User: What is the starting design, and how does it sit on its target?

The target, an immunoglobulin domain-containing protein from Cyprinoidei: MKRKSVKEGESVTLDPGVRNPDDVMRWYFKDILIAKITGDQSQICTDVQCEERFRDRLKLDKKTGSLTIMNIRDTDTGLYELQFSICRFSIIRSFCVSDTAWIRLQLPAHREL

The starting minibinder: SNYVRINLTFDKETKEATVTMPDGNRSTILIVPAKKEPDFEMFMSKKDAEEFLKMSKEEQAKQVQKFLDKLQ

Predicted starting complex, target first:
Amino acid sequence: MKRKSVKEGESVTLDPGVRNPDDVMRWYFKDILIAKITGDQSQICTDVQCEERFRDRLKLDKKTGSLTIMNIRDTDTGLYELQFSICRFSIIRSFCVSDTAWIRLQLPAHREL
Amino acid sequence: SNYVRINLTFDKETKEATVTMPDGNRSTILIVPAKKEPDFEMFMSKKDAEEFLKMSKEEQAKQVQKFLDKLQ
């Protein structure tokens, strides 16, 4: 799990570390799908739950798969998960986004597969 | 959970990964070349695992190798 500290009102970028153009990448926040990349196509916040929480504060870099959360609110803290899929196989990478004041006292639950 | 974790073990001397479905089914034990020890865990939906288990050993190995090649 990677830990990210950010101050309220700033931006944080979550980097998957590797990008394969043939893969499907899905970003989740607390089990809500917030971004998806399939080949050259990308989708951000197509779910009502995502729109209500983030509106237009998410950016997705199709080349790297990186997700940026802008103007961080304390409600944006928590577990972000990247599901990286090729054919029928997947891997999961997890990111814990915390307010700087909370980083040492808060551990998120892992997303169960 | 609707997913199963795929067990990977790596032999540093032979540069081979052993791929085992955790359901204990012997038909899912595969040995495939790997350039380096995998630093990730693999998963499959239960539906995909059922379909995968019906494949021949040759097809199973091809699919696992394709996946590993893209991540190594």
């Amino acid at each position: 799990m990677k830990r990210k500290s950010v101050k309220e009102g700033e931006s944080v970028t979550l980097d998957p570390g590797v990008r394969n153009p043939d893969d499907v990448m899905r970003w989740y926040f607390k089990d809500i799908l917030i971004a998806k990349i399939t080949g050259d196509q990308s989708q951000i916040c197509t779910d009502v739950q995502c729109e209500e929480r983030f509106r237009d504060r998410l950016k997705l870099d199709k080349k790297t798969g990186s997700l940026t959360i802008m103007n961080i609110r304390d409600t944006d803290t928590g577990l972000y998960e990247l599901q990286f899929s090729i054919c029928r196989f997947s891997i999961i990478r997890s990111f814990c986004v915390s307010d700087t004041a909370w980083i040492r006292l808060q551990l998120p639950a892992h997303r169960e597969l | 959970s609707n997913y199963v974790r795929i067990n990977l073990t790596f032999d540093k001397e032979t540069k081979e990964a052993t791929v085992t479905m955790p359901d204990g089914n012997r038909s899912t034990i595969l040995i495939v070349p790997a350039k380096k020890e995998p630093d990730f865990e693999m998963f499959m939906s239960k539906k995909d695992a059922e379909e995968f288990l019906k494949m021949s050993k040759e097809e199973q190995a091809k699919q696992v190798q394709k996946f590993l090649d893209k991540l190594q």

Expert: The structures and changes in binding described here are all computed, not measured. The binder lays its fifth strand alongside one of the target's, with Phe43 making a backbone hydrogen bond to the target's Ser90. Binder residues Ile6, Met42, Met44 and Phe67 gather around the target's Phe89, while Phe67 and Leu71, on the second helix, cover its Ile86 and Ile91. The binder's Asp48 and Glu51 form salt bridges with the target's Arg88, and Gln63 hydrogen-bonds to it.

User: Taking that as the baseline, is Glu51Asp + Met55Arg + Phe67Arg predicted to be neutral for binding?

Expert: No, detrimental, and the mutant has no reliable placement. It shortens an acid paired with the target's Arg88, adds a positive charge near that arginine, and puts another where Phe67 covers hydrophobic side chains. Any of these could be responsible.

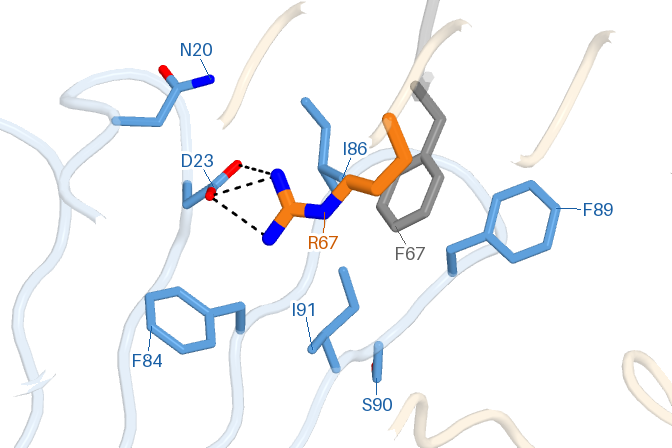
Phe67Arg near the target's Ile86, Phe89 and Ile91, with the old side chain gray, the new one orange and target residues blue. Each close-up shows one of several predicted models, with close polar atoms joined by dashes; a bond that most other predictions lack is treated as absent in the text.

User: Is Ser1Trp + Met42Ile + Phe67Trp expected to bind worse than the baseline?

Expert: Yes, worse, with an uncertain binding position. Ser1 hydrogen-bonds to the backbone of the target's Leu113, and the other two residues touch its Phe89. A branched isoleucine or a larger ring may fit poorly there, but the mutations can't be separated.

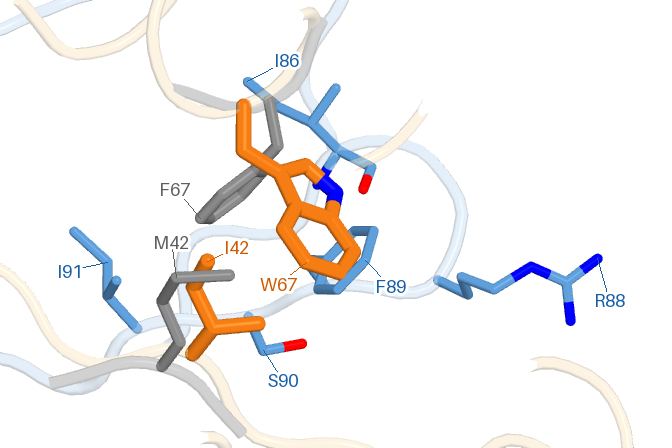
Met42Ile + Phe67Trp laid onto the baseline's pose, by the target's Ile86, Phe89 and Ile91.

User: Does Gln63Ile improve predicted binding?

Expert: No, it's a regression, and no convincing complex emerges. Isoleucine can't make glutamine's hydrogen bond to the target's Arg88, which suggests this position needs a polar tip.

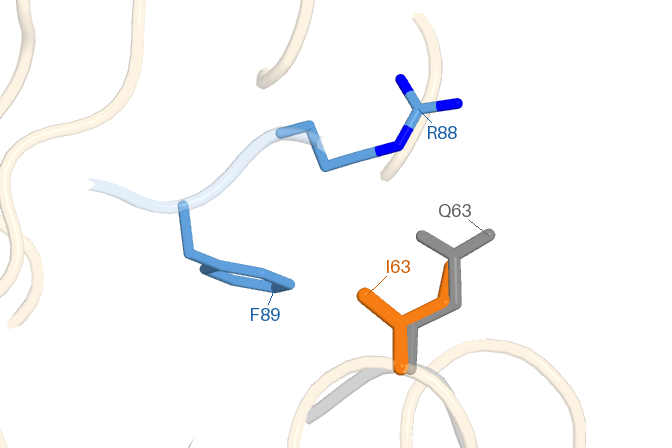
Gln63Ile laid onto the baseline's pose, near the target's Arg88 and Phe89.

User: What's the predicted effect of Arg26Gly?

Expert: Positive, and strongly so. This mutant becomes the baseline. Neither residue at this loop position keeps contact with the target, and the one gain elsewhere puts the binder's Glu41 near the target's like-charged Glu81, so contacts don't explain it. Glycine may let the loop turn more easily.

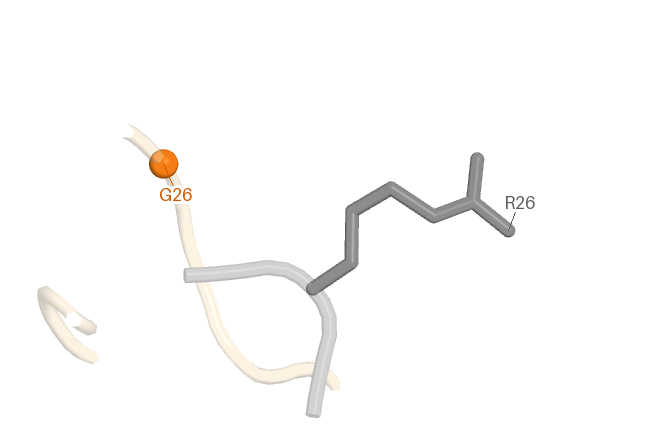
Arg26Gly, with the old binder laid onto the new pose and no target residue close enough to draw.

User: Is Tyr3Met + Lys70Arg + Leu71Asn neutral in the predictions?

Expert: No, it's highly detrimental, leaving the pose in doubt. In the baseline, Tyr3 touches the target's Leu113, Lys70 its Ile86, and Leu71 its Val18, Phe84, Ile86 and Ile91. Polar asparagine on that greasy patch is a plausible culprit, though it isn't tested alone.

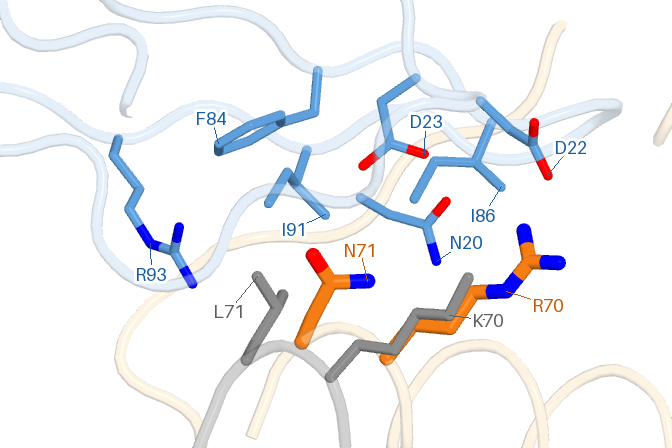
Lys70Arg + Leu71Asn near the target's Asp22, Phe84, Ile86 and Ile91.

User: Is Tyr3Phe + Glu41Pro + Lys70Glu modelled as a worse binder?

Expert: Yes, far worse, without a trustworthy pose. Glu41 pairs backbone to backbone with the target's Ile92, and proline lacks the amide hydrogen used in strand pairing. Lys70Glu also puts an acid near the target's Asp22. Either could contribute, as could Tyr3's lost hydroxyl.

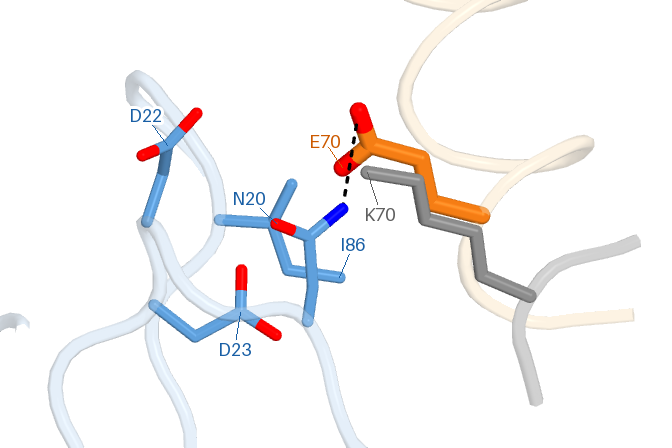
Lys70Glu near the target's Asp22, Asp23 and Ile86.

User: Is Gln63Gly a computed improvement?

Expert: No, a large regression, and its placement is unresolved. In this baseline Gln63 only grazes the target's Arg88 and Phe89, so lost contact seems an incomplete explanation. Glycine may also loosen the second helix.

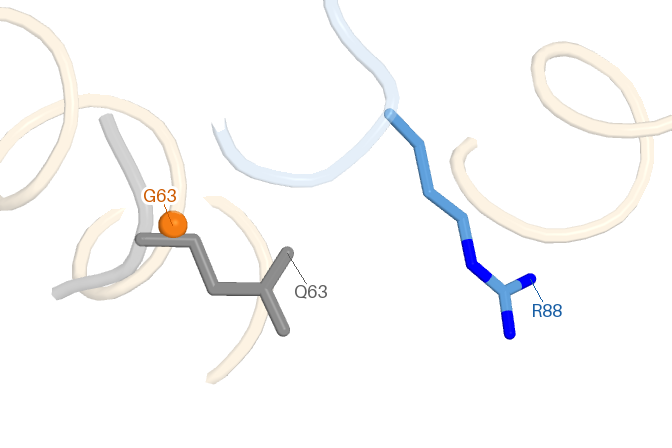
Gln63Gly beside the target's Arg88.

User: What does Met42Phe do to predicted binding?

Expert: It's negative. The ring keeps methionine's contact with the target's Phe89 and adds Ile91, while the binder's Phe40 reaches the target's Arg93. Those gains don't account for a loss. Perhaps flexible methionine fits this space better than a rigid ring.

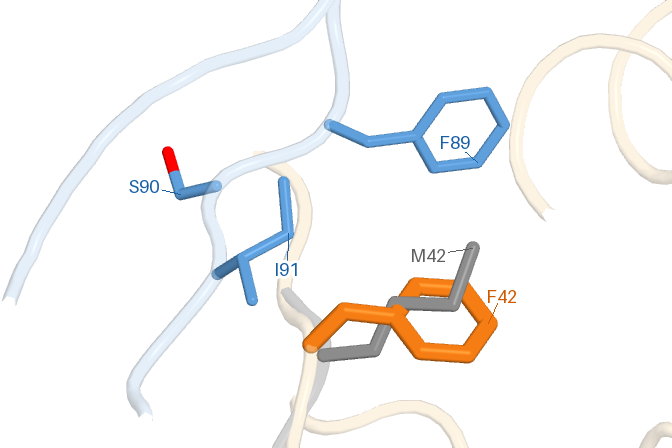
Met42Phe beside the target's Phe89, Ser90 and Ile91.

User: Is Met44Gln expected to be a neutral change?

Expert: No, it's very detrimental, and the mutant finds no dependable position. Met44, on the fifth strand, rests against the target's Phe89. Glutamine is similar in length but polar, so hydrophobic character is probably what matters.

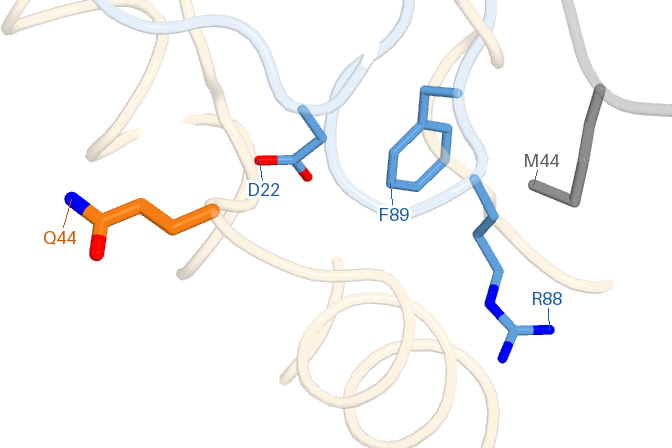
Met44Gln laid onto the baseline's pose, near the target's Asp22, Arg88 and Phe89.

User: Is Ser1Lys predicted to bind worse?

Expert: Yes, worse. In this baseline the terminal serine has no lasting contact with the target, and lysine makes none either, so the contacts offer no reason.

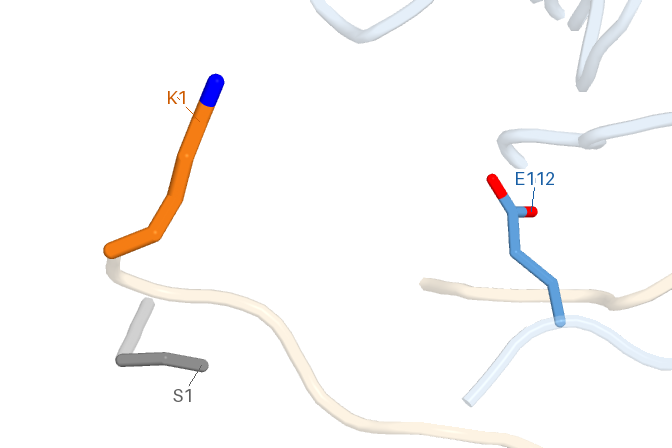
Ser1Lys near the target's Glu112.

User: Does Asp39Asn + Phe40Ser + Phe67Tyr improve modelled binding?

Expert: No, it regresses badly, with no clear binding mode. The mutations remove the charge Asp39 pairs with the target's Arg93, take Phe40's ring off the target's Ile91, and add a hydroxyl by the hydrophobic patch. Their separate costs are unknown.

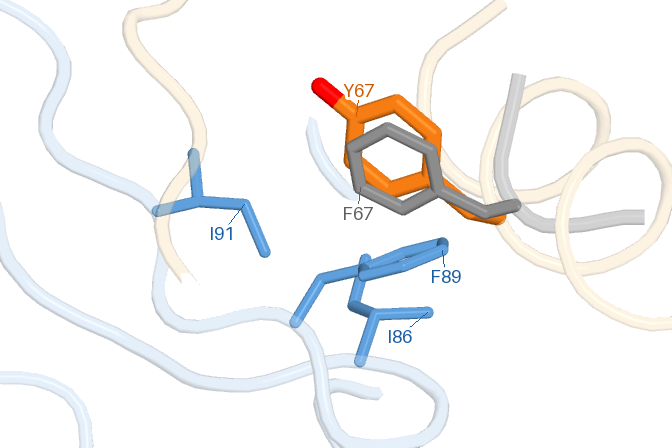
Phe67Tyr by the target's Ile86, Phe89 and Ile91.

User: What's the computed effect of Ser27Thr + Ile29Thr + Gln63Glu?

Expert: Positive, and all three carry forward into the baseline. Where glutamine only brushes the target, Glu63 forms a salt bridge with its Arg88 and packs against its Phe89. Meanwhile, the binder's Asp48 loses its bridge to Arg88, and Leu71 loses the target's Ile91. Positions 27 and 29, on the fourth strand, make no steady target contact before or after. The new charge pair is an appealing explanation, but no mutant isolates it.

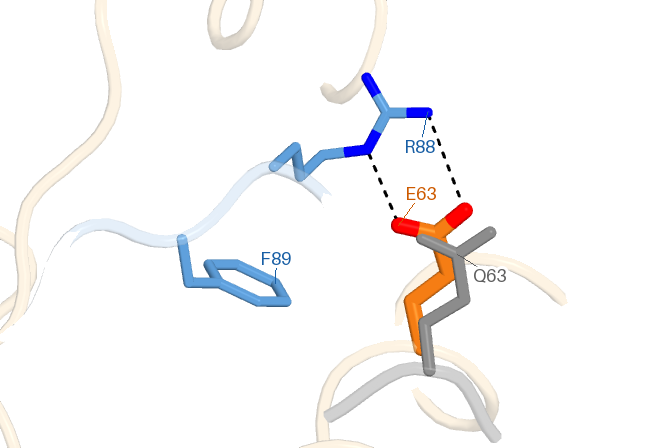
Gln63Glu beside the target's Arg88 and Phe89.

User: Is Phe43Met + Lys70Met + Leu71Ala neutral for predicted binding?

Expert: No, severely detrimental. Met43 preserves the backbone bond to the target's Ser90 and the contact with its Ile92. Met70 still touches the target's Ile86 but loses lysine's salt bridge to its Asp22. Ala71 gains a backbone hydrogen bond to the target's Arg93 but gives up Val18, Phe84 and Ile86. The lost bridge and packing may both matter.

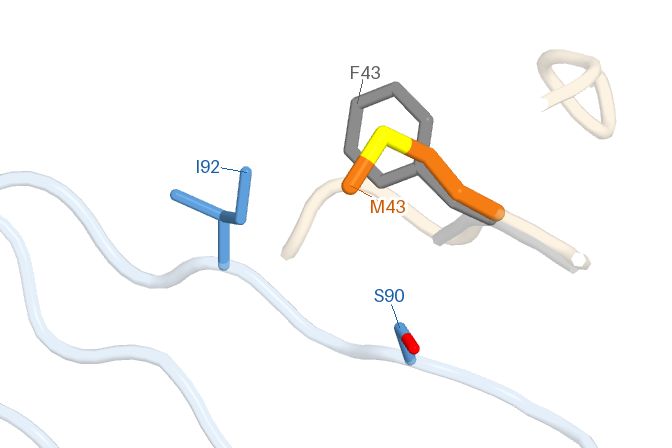
Phe43Met beside the target's Ser90 and Ile92.

User: Is Lys66Tyr expected to be worse than the baseline?

Expert: Yes, worse. Lysine just skims the target's Cys87, whereas tyrosine lies against both Cys87 and Ile86. The binder's Asp48 gains a backbone hydrogen bond to the target's Arg88, but Lys70, a helical turn from the mutation, loses its bridge to the target's Asp22. That loss may outweigh the added packing.

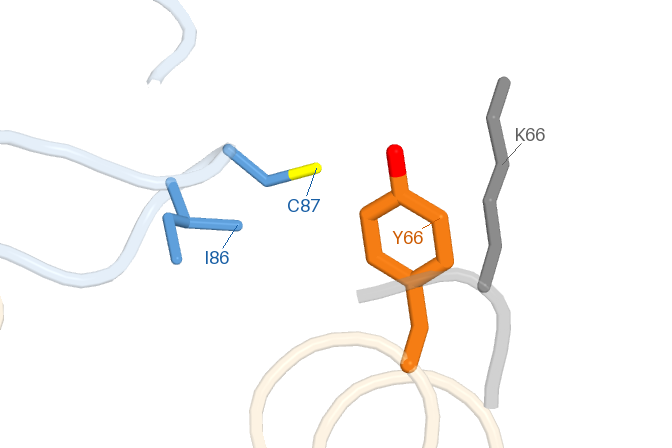
Lys66Tyr beside the target's Ile86 and Cys87.

User: Does Glu41Asn bring a predicted improvement?

Expert: No, a large regression. It removes an acid near the target's Glu81, but the backbone hydrogen bond to the target's Ile92 also disappears, leaving only glancing contact with Ser90, Ile91 and Ile92. Asparagine is a poor strand former, so weakened pairing may cost more than relieving the repulsion gains.

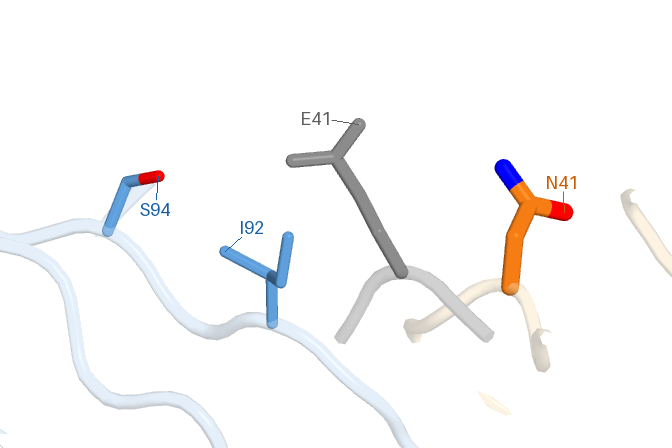
Glu41Asn near the target's Ile92 and Ser94.

User: How does Ile6Val + Phe52Leu + Glu63Arg affect modelled binding?

Expert: Negatively, by a wide margin, and the pose is uncertain. It trims Ile6, which touches the target's Phe89, and Phe52, which touches its Arg88. It also turns Arg88's acidic partner into a like charge. Repulsion is plausible, though the trimming could contribute.

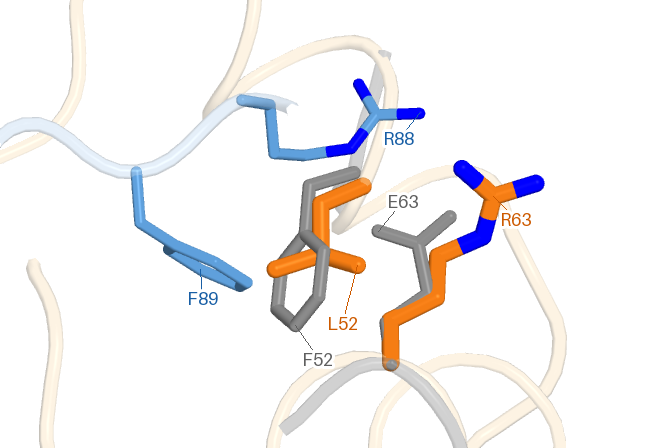
Phe52Leu + Glu63Arg laid onto the baseline's pose, by the target's Arg88 and Phe89.

User: Is Glu41Trp + Asp48Tyr + Phe67Glu computed to be neutral?

Expert: No, strongly detrimental, with no credible placement. It adds bulk to the paired strand, replaces an acid beside the target's Arg88, and sets a charge against the target's Ile86, Phe89 and Ile91. Burying that charge would be costly, but the blame can't be assigned.

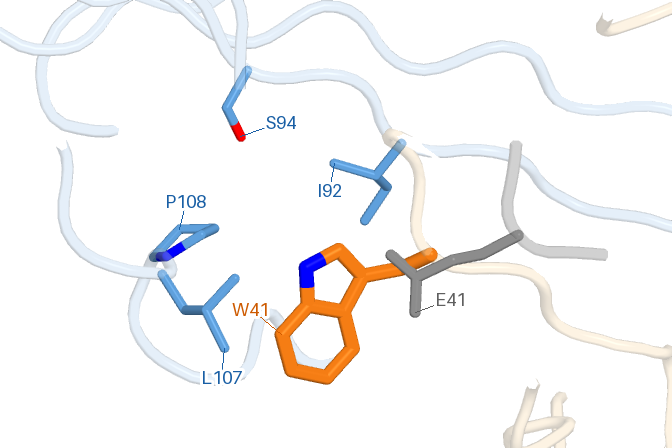
Glu41Trp near the target's Ile92, Ser94, Leu107 and Pro108.

User: Is Phe43Leu + Glu51Arg + Glu63Ile predicted to bind worse?

Expert: Yes, much worse, and where it would sit is unclear. Both acids bridging to the target's Arg88 are gone, one replaced by a positive charge, and the side chain on the target's Ile92 shrinks. The result fits a need for acids around Arg88 without proving it.

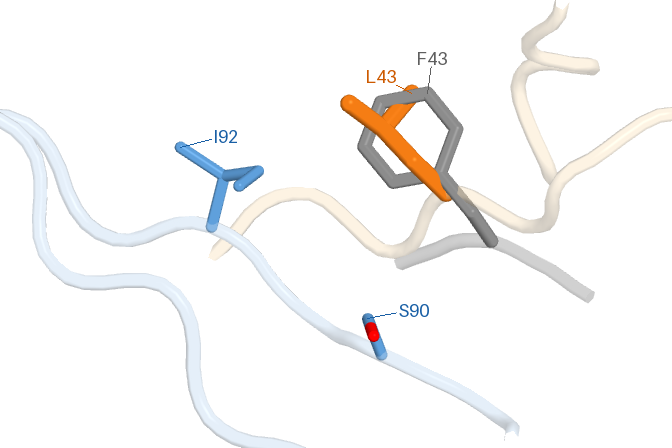
Phe43Leu beside the target's Ser90 and Ile92.

User: Does Phe67Ala improve predicted binding?

Expert: Yes, it's an improvement, and it joins the baseline. Alanine keeps the contact with the target's Phe89 but gives up Ile86 and Ile91. The binder's Met42 and Leu71 now reach Ile91, and its Val64 reaches Phe89. A small side chain seems to let its neighbors settle closer. That is consistent with the losses for arginine, tryptophan, tyrosine and glutamate here, although each came with other mutations.

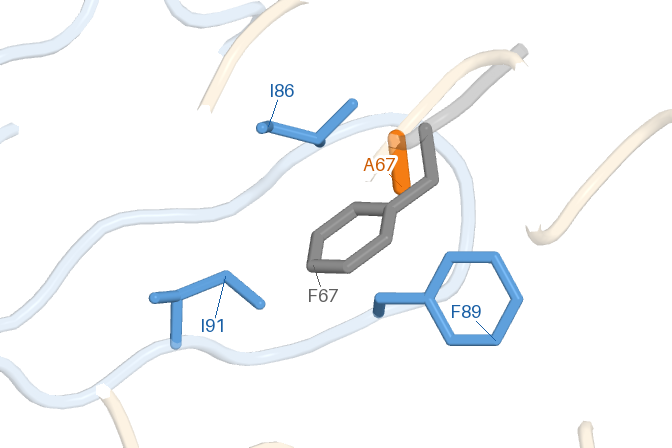
Phe67Ala by the target's Ile86, Phe89 and Ile91.

User: Which design is best overall?

Expert: The one carrying Arg26Gly + Ser27Thr + Ile29Thr + Gln63Glu + Phe67Ala. It is predicted to bind far better than the start, with a confidently modelled interface.

Its sequence: SNYVRINLTFDKETKEATVTMPDGNGTTTLIVPAKKEPDFEMFMSKKDAEEFLKMSKEEQAKEVQKALDKLQ

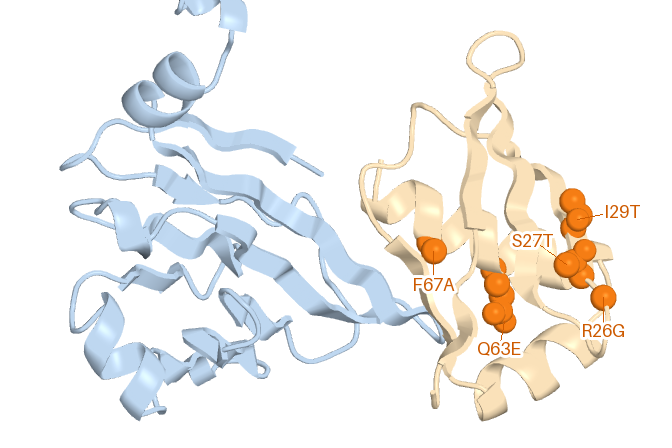
The final complex, with the target pale blue, the binder pale orange and side chains that differ from the start as orange spheres.

User: What does this target want from a binder?

Expert: The predictions favor a strand that pairs with the target's Ser90 and Ile92, through binder residues Phe43 and Glu41. They favor a close hydrophobic enclosure for the target's Phe89, built from Ile6, Met42, Met44, Phe52, Val64 and a small Ala67, with Leu71 covering the target's Phe84, Ile86 and Ile91, and Phe40 also on Ile91.

Around that core, the best design matches charges: Glu51 and Glu63 with the target's Arg88, Asp39 with its Lys2 and Arg93, and Lys70 with its Asp22. Support for these pairs comes mostly from combined mutations. Away from the interface, glycine is favored over arginine at binder position 26.

The predictions argue against a polar side chain at binder position 44, asparagine at 41, isoleucine or glycine at 63 and, less directly, positive charge near the target's Arg88. They also discourage adding rings just to gain contact: those at 42 and 66 touch more of the target yet lower predicted binding, while removing the ring at 67 raises it.